The target was thiamine-phosphate synthase from Mycolicibacterium vanbaalenii.

Target sequence: MRESRKLDSAALYLCTDARRERGDLAEFADAALAGGVDIIQLRDKGSAGEQRFGPLEAREEIEVLATLADAARRHGALFAVNDRADIALAADADVLHLGQDDLPLTVARRIVGDRIVGRSTHDLDQVRAAVGEDVNYFCVGPCWPTPTKPGRPAPGLDLIRATAALGTDKPWFAIGGIDAERLPEVLDAGARRVVVVRAITAADDPGAAAQRLAGMLSAAG

Starting binder sequence: MNLTEEEQELYEKLKQYDKEHGSLFDLLKSKGLSEEEMARVFIDVVETGDVDEVLAKLLEGNSSLYDDYDILYDNFFDIKDKYKKQ

Backbone model:
């Protein structure tokens, strides 16, 4: 299993778009990874850059991923591709991440082999399924908004608590609305690994933002 | 559309901002929201300032939007931060 030791110790997972409107992806990625990001994923679909410049074509996406791959390699981190197994293979990504409606796992495995594969989950049935399927990790969320009424189907922190109560050995990451102010609540709910986006991508100092989050995660153990 | 004159002006500003800096309008349109529904989302982000409440209402009954959560969240905060500081 490729890079499984790095996944086992990974706590801070960053998703970013290509930042075409800013033109700073290489500097941004380098700063965030230096701060302590363990996994960096490109996710450009739906971004402001896609709105302004159109979809990344496959050739362009591979070039963007090469930028991320170089940065991740320099910092001993993993890099991830969202959705597209063919792009993950072409860019020699460490990780392919799949949502619920993406390529079936059996087909994705045929393409990417023993690379790390992750799965998004949004309810307890999906969490239980991810524990049992041939994925290497799963994400659980969104943590925010968090319903205040019992029995509501929305995820929130109750899904994090339910996931932690399963006691699975499979790595999992809490996701959705997480920043440094909210991280203590996520940790109290039982998560030890998180995915962040805006907490780092919108920060004035991405490296410092990453360092703060990584420090808090390390302190929790 | 039951927007006040002030709400209509706000919506047009938010739509122009989103066209230049975000992706919220096209995302919501791609999910089948009407112009009226989209306008209410934009306006509520600014008027309530409560991104979580707007997200909760939008995601209720629209579970397909969970895969777009990060884009929604980012756009909502960009709009909120831009217009609440003025």
């Amino acid at each position: 299993m490729r890079e499984s030791r790095k996944l086992d110790s990974a706590a801070l997972y960053l998703c970013t778009d290509a930042r075409r409107e800013r033109g700073d992806l290489a500097e941004f990625a380098d700063a965030a990874l230096a701060g302590g990001v363990d996994i960096i994923q490109l996710r450009d679909k739906g971004s402001a850059g896609e709105q302004r410049f159109g979809p990344l074509e496959a050739r362009e996406e591979i070039e963007v991923l090469a930028t991320l791959a170089d940065a991740a390699r320099r910092h001993g981190a993993l890099f991830a591709v969202n959705d597209r197994a063919d792009i993950a293979l072409a860019a020699d990504a460490d990780v392919l991440h799949l949502g619920q409606d993406d390529l079936p796992l059996t087909v994705a495995r045929r393409i990417v082999g023993d690379r790390i594969v992750g799965r998004s989950t949004h309810d307890l049935d999906q969490v239980r399924a991810a524990v049992g399927e041939d994925v290497n990790y799963f994400c659980v969320g969104p943590c925010w908004p968090t319903p205040t009424k019992p029995g509501r189907p929305a995820p929130g922190l109750d899904l994090i608590r339910a996931t932690a109560a399963l006691g699975t050995d499979k790595p999992w990451f809490a996701i959705g609305g997480i920043d440094a102010e909210r991280l203590p609540e996520v940790l109290d709910a039982g998560a030890r690994r998180v995915v962040v986006v805006r907490a780092i991508t919108a920060a004035d100092d991405p490296g410092a933002a990453a360092q703060r989050l990584a420090g808090m995660l390390s302190a929790a153990g | 559309m039951n927007l006040t004159e002030e709400e209509q002006e706000l919506y047009e500003k938010l739509k122009q901002y989103d066209k230049e800096h975000g992706s919220l309008f096209d995302l919501l349109k791609s999910k089948g929201l009407s112009e009226e529904e989209m306008a209410r989302v934009f306006i509520d982000v600014v008027e309530t300032g409560d991104v979580d409440e707007v997200l909760a209402k939008l995601l209720e009954g629209n579970s397909s939007l969970y895969d777009d959560y990060d884009i929604l969240y980012d756009n909502f905060f960009d709009i909120k931060d831009k217009y609440k500081k003025q």

All structures and all effects of sequence changes came from computational prediction, not measurement.

## Mutant 1: Y73K

The binder's Y73, in helix 5, lay against target G177 and R198 and hydrogen-bonded to R182. With Y73K introduced, predicted binding was far looser, and the starting design remained the reference. The mutant could not be placed reliably on the target. Lysine probably lost the ring's packing while bringing a positive charge close to two arginines.

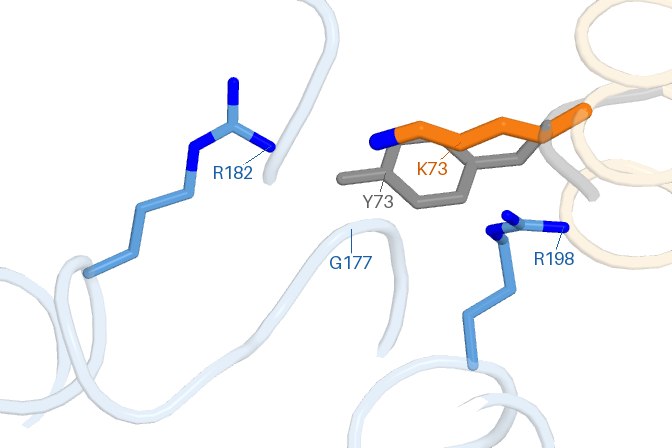
Y73K near target G177, R182 and R198, with the old side chain gray, the new one orange and target residues blue. Here and below, any dashes link polar atoms that lie close in one sampled model; the text goes by what most predictions agree on, which may be fewer bonds.

## Mutant 2: L59I

The binder's L59, in helix 4, grazed target P145. L59I was a predicted regression from the reference. Isoleucine packed against P145, but hydrogen bonds from binder D26 to target Q51 and binder Y69 to target G177 disappeared. Branching next to the backbone may have shifted how the binder sat.

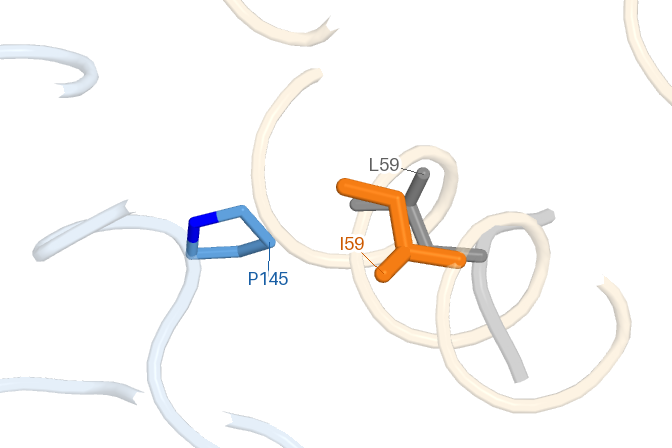
L59I beside target P145.

## Mutant 3: D74S, N75Q, K82Y

In binder helix 5, D74 formed a salt bridge with target R198, while N75 and K82 had no stable contacts. As for D74S, N75Q and K82Y together, modelled binding got better, making this mutant the reference. S74 hydrogen-bonded to R198 through both backbone and side chain, Q75 brushed target G46, S47 and A48, and Y82 remained free. A small neutral side chain may suit position 74, although no substitution could be credited alone.

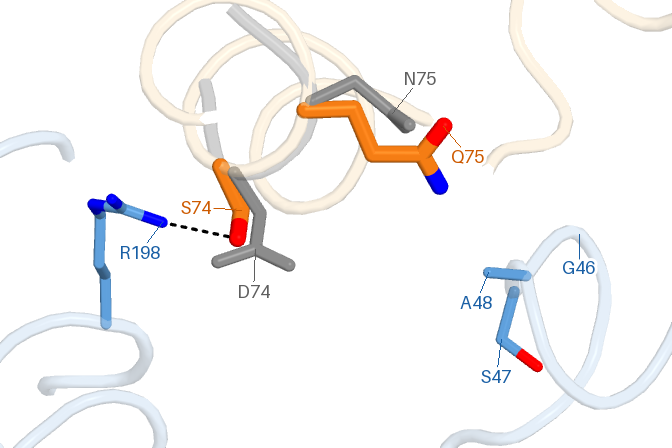
D74S and N75Q with target G46, S47, A48 and R198.

## Mutant 4: S23N, D52W, A56L

The binder's loop residue S23 hydrogen-bonded to the backbone of target G46 and touched Q51. In helix 4, D52 and A56 rested on target P145, and D52 also paired with target R182. Introducing S23N, D52W and A56L gave much weaker predicted binding. No dependable complex emerged, perhaps because three larger side chains crowded the interface while a salt bridge was removed.

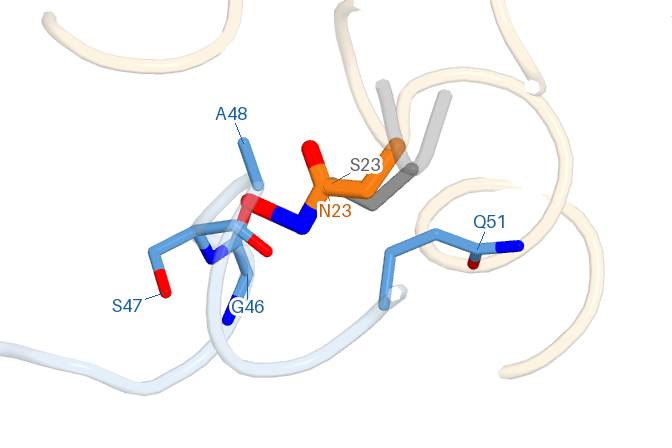
S23N with target G46, S47, A48 and Q51.

## Mutant 5: G22K, D78W

The binder's loop residue G22 skimmed target A48 and Q51, and D78 in helix 5 formed a salt bridge with target R198. G22K with D78W registered as a large computed setback. The binding position became uncertain. Either the lost charge pair or the loss of glycine's flexibility could have been responsible.

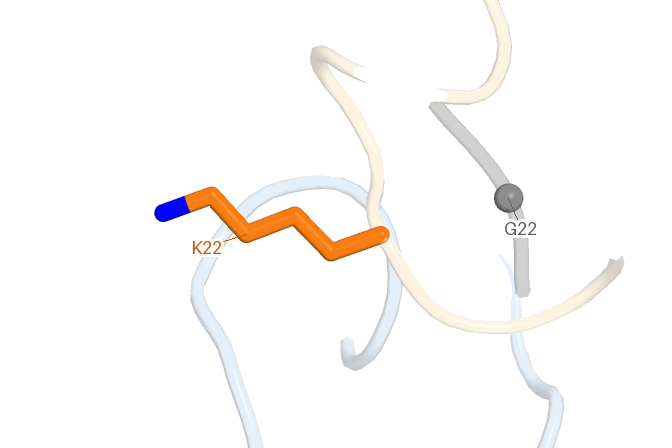
G22K, with the old binder laid onto the new pose.

## Mutant 6: E20G, K31E

The binder's E20, in helix 1, lightly touched target R52, whereas K31 in helix 2 had no lasting contact. In the case of E20G and K31E, predicted binding got worse. Neither new residue engaged the target, and binder S23 and D26 each lost an interaction with target Q51. Glycine may have loosened helix 1, but the charge reversal could also have mattered.

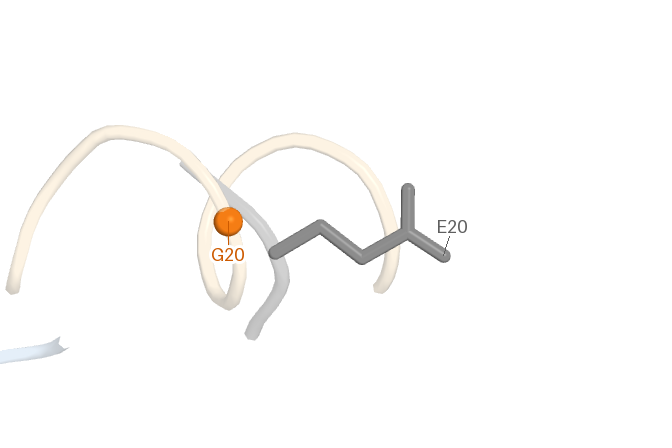
The E20G substitution in the binder.

## Mutant 7: H21P, S74D, F77M

The binder's H21 grazed target A48, while S74 hydrogen-bonded to target R198 and F77 lay against it. With H21P, S74D and F77M introduced, modelled binding was looser. D74 restored its salt bridge and M77 kept the packing on R198. P21 brushed target E50, Q51, G54 and P55, and binder S23 and D26 lost their hydrogen bonds to the target. Proline plausibly distorted the adjoining loop, although its effect was not isolated.

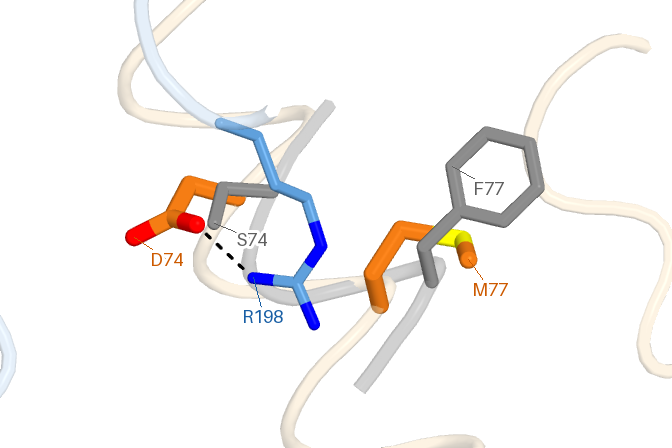
S74D and F77M beside target R198.

## Mutant 8: S23G, L59F

The binder's S23 contacted target G46 and Q51, while L59 just reached target P142 and P145. S23G with L59F was a predicted step back from the reference. F59 settled against P145, but G23 lost the hydrogen bond to G46 and only skimmed Q51. Both the missing hydroxyl and the bulky ring were possible causes.

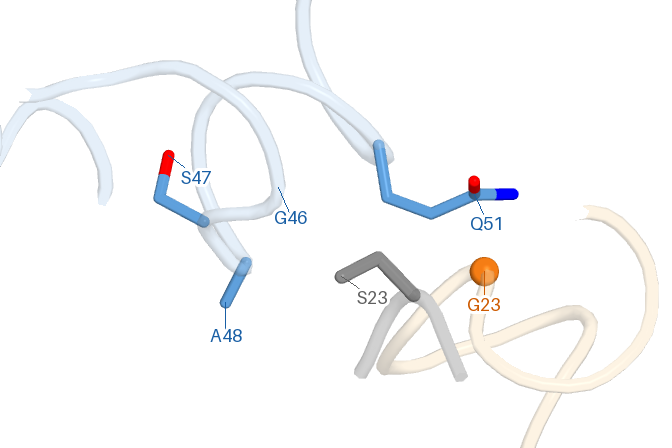
S23G with target G46, S47, A48 and Q51.

## Mutant 9: A56E

The methyl group of binder A56 sat against target P145. When it came to A56E, computed binding worsened. Glutamate kept that contact and added a salt bridge with target R152, yet binder D52 and L55 came away from P145. The longer side chain probably displaced helix 4 at a cost the new charge pair could not repay.

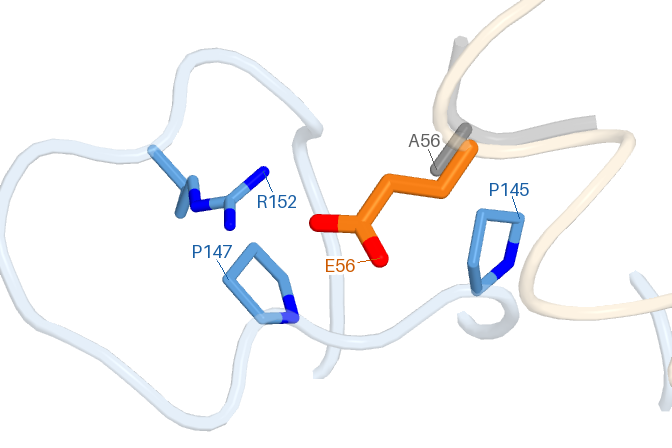
A56E with target P145, P147 and R152.

## Mutant 10: H21K, S23A

The binder's H21 made slight contact with target A48, and S23 hydrogen-bonded to target G46 while touching Q51. Introducing H21K and S23A weakened predicted binding. K21 still only grazed A48, and A23 packed against target S47 and Q51 without the hydrogen bond. This again suggested a role for the serine hydroxyl, though lysine may have contributed.

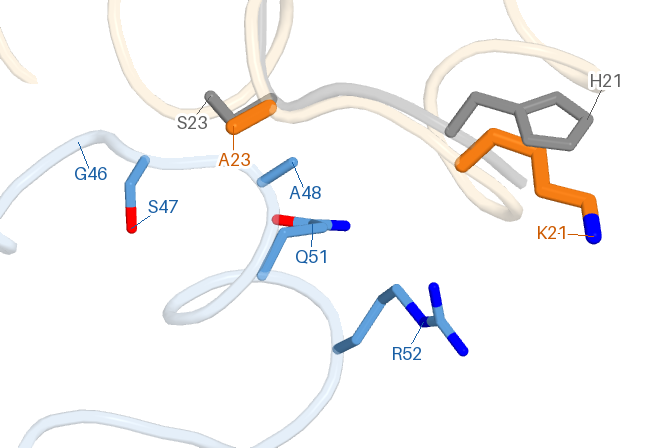
S23A and H21K with target G46, S47, A48, Q51 and R52.

## Mutant 11: F77M

The ring of binder F77 lay against target R198. F77M alone was a large predicted improvement and became the reference. Methionine retained that contact, while binder L59 gained packing on target P145 and binder Y69 on target G177. A flexible side chain probably fitted along the arginine better than a rigid ring. In hindsight, H21P, S74D or both had apparently masked this benefit in mutant 7.

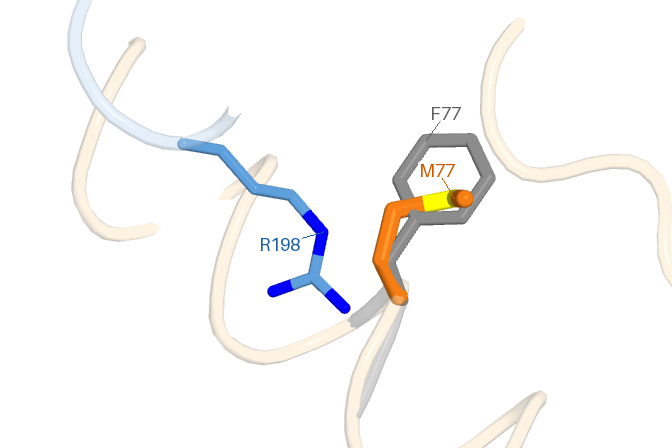
F77M beside target R198.

## Mutant 12: G22P, E60Y, S64D

The binder's G22 brushed target A48 and Q51, E60 in helix 4 grazed target T148, and S64 in helix 5 had no stable partner. For G22P, E60Y and S64D together, modelled binding got much worse. No reliable arrangement was found, so contacts offered no explanation. One possibility was that proline prevented a loop conformation open to glycine.

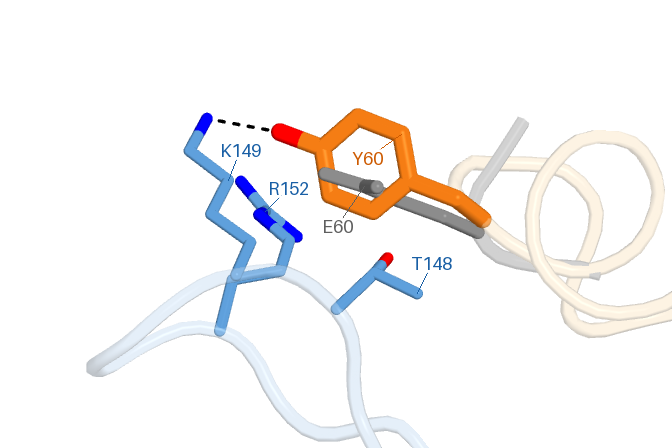
E60Y with target T148, K149 and R152.

## Mutant 13: A56V

The binder's A56 still rested on target P145. With A56V introduced, predicted binding was looser. Valine touched both P145 and target R152, but binder Y73 lost its packing on target G177 and its hydrogen bond to R182. As with glutamate, extra bulk here seemed to disturb contacts elsewhere.

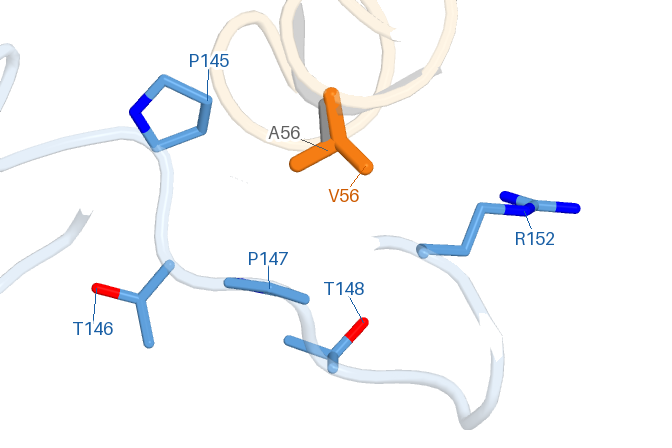
A56V with target P145, T146, P147, T148 and R152.

## Mutant 14: A56N, L59W, D67E

The binder's A56 and L59 both lay on target P145. D67, in helix 5, hydrogen-bonded to target R43 and H122 and sat near the like charge of target D101. The combination of A56N, L59W and D67E was a computed regression. W59 stayed on P145, and N56 and E67 added hydrogen bonds to the backbones of target T146 and Q100, respectively. However, binder Y73 lost the same contacts as in mutant 13, suggesting that enlarging helix 4 residues had again shifted the fit.

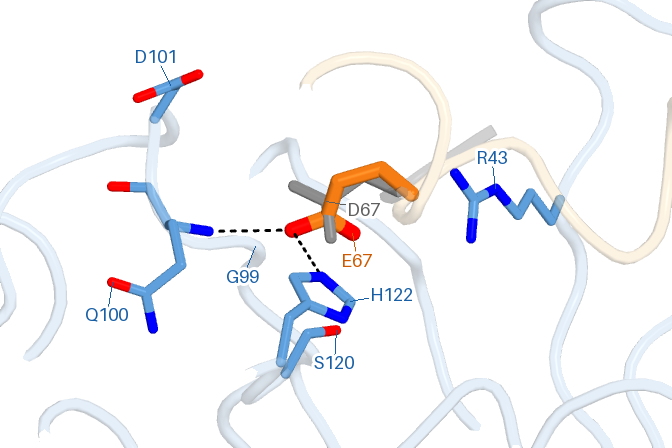
D67E with target R43, G99, Q100, D101, S120 and H122.

## Mutant 15: L33V, M77I

The binder's loop residue L33 had no lasting target contact, and M77 packed against target R198. As for L33V with M77I, predicted binding got better, and both entered the reference. V33 stayed off the interface and I77 stayed on R198. Binder D68 took over the salt bridge to target R43 from binder D70, which now hydrogen-bonded to the backbone of target G177. Isoleucine may have reseated helix 5, although an indirect effect of valine could not be excluded.

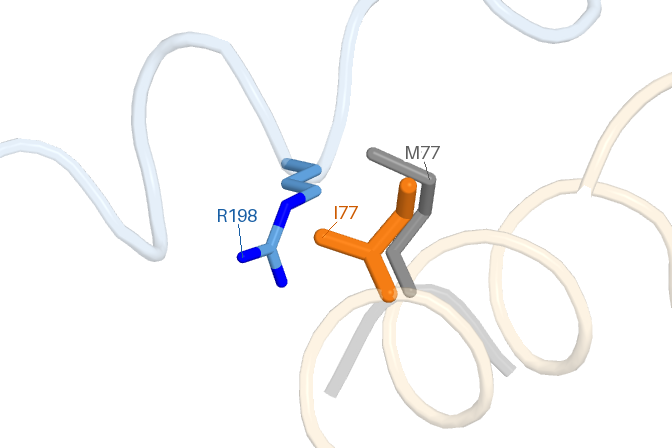
M77I beside target R198.

## Mutant 16: D68Y

The binder's D68 now paired with target R43. Introducing D68Y left modelled binding about steady, and the reference was kept. Tyrosine only brushed target R43 and K45, while binder S23 gained a hydrogen bond to target A48 and binder I71 packed on target G46. The salt bridge was apparently dispensable, or these gains offset its loss.

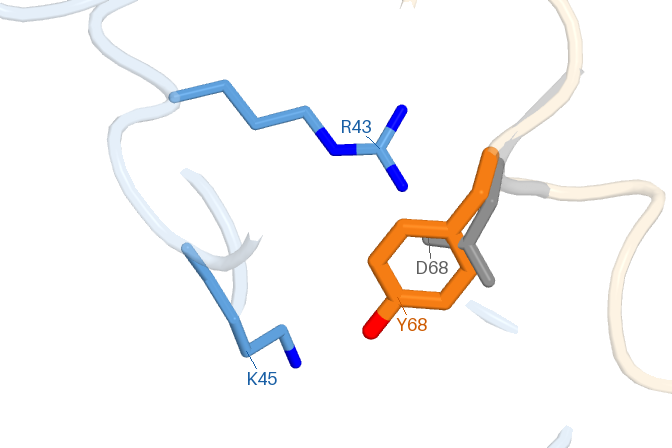
D68Y with target R43 and K45.

## Mutant 17: L59W

The binder's L59 lay against target P145. L59W alone marked a predicted decline from the reference. Tryptophan reached target P142 as well as P145, so the contacts did not explain the result. Together with L59I, it suggested that leucine's shape mattered more than added hydrophobic surface.

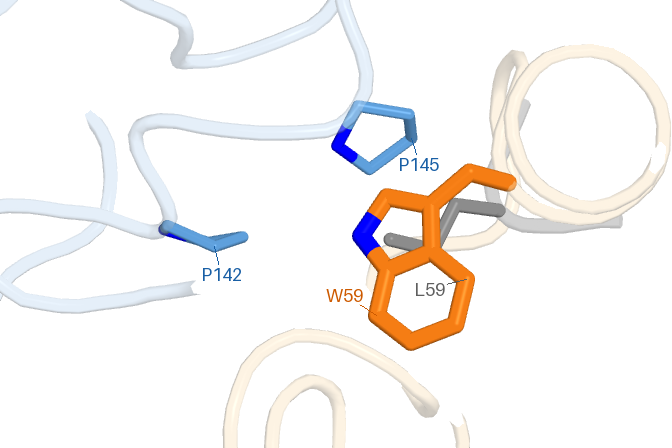
L59W with target P142 and P145.

## Mutant 18: K13F

The binder's K13, in helix 1, had no stable target contact. When it came to K13F, computed binding stayed roughly where it was, and the substitution was not retained. Phenylalanine also found no partner, probably because this position lay outside the interface.

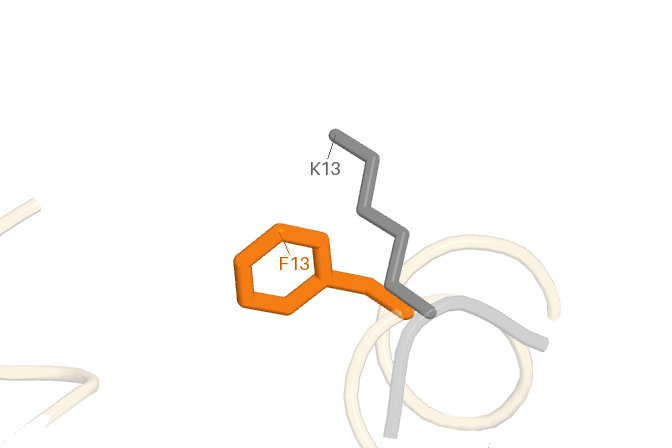
The K13F substitution in the binder.

## Mutant 19: E60S

The binder's E60 touched and hydrogen-bonded to target T148 and formed a salt bridge with R152. With E60S introduced, predicted binding was essentially unchanged, and the reference stood. Serine lost these contacts, but binder Y69 and Y73 regained hydrogen bonds to target W144 and R182, respectively. These may have compensated, or the glutamate may have contributed little.

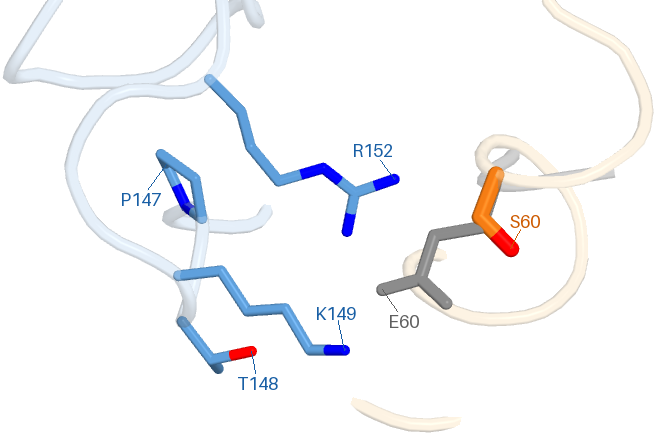
E60S with target P147, T148, K149 and R152.

## What the predictions favored

The best design was mutant 15, which carried L33V, D74S, N75Q, F77I and K82Y relative to the start. It had a confidently modelled interface and far better predicted binding than the starting binder.

Final binder sequence: MNLTEEEQELYEKLKQYDKEHGSLFDLLKSKGVSEEEMARVFIDVVETGDVDEVLAKLLEGNSSLYDDYDILYSQFIDIKDYYKKQ

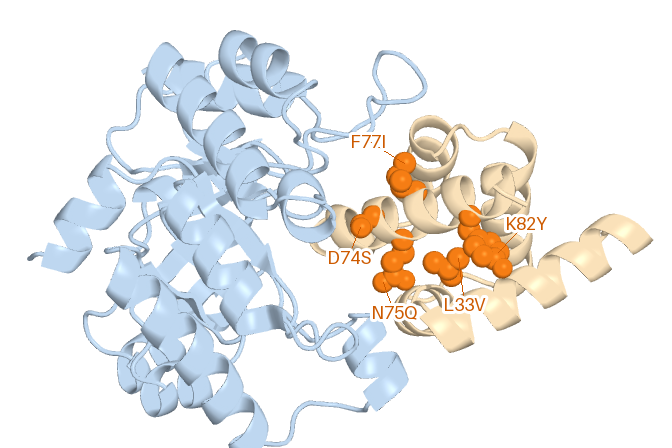
The final complex, with the target pale blue, the binder pale orange and side chains that differ from the start as orange spheres.

The predictions favored an interface carried by binder helix 5. Y66 lay against target H122, P142 and P155, and Y69 against target P142, W144, P145, G176 and G177, while binder D67 and D70 supplied hydrogen bonds; none of these four was varied alone. Around target R198, the favored binder offered an aromatic Y73, a small polar S74, an acidic D78 and methionine or isoleucine at 77. The clearest evidence was for avoiding lysine at 73 and replacing phenylalanine at 77.

Against target P145, the predictions favored a small alanine at binder position 56 and leucine at 59. Larger or differently branched residues fared worse even when they added contacts. Near target G46 and Q51, they favored keeping the binder's flexible G22 and hydrogen-bonding S23, although both were changed only in combinations. The salt bridges at binder positions 60 and 68 could each be given up at little predicted cost.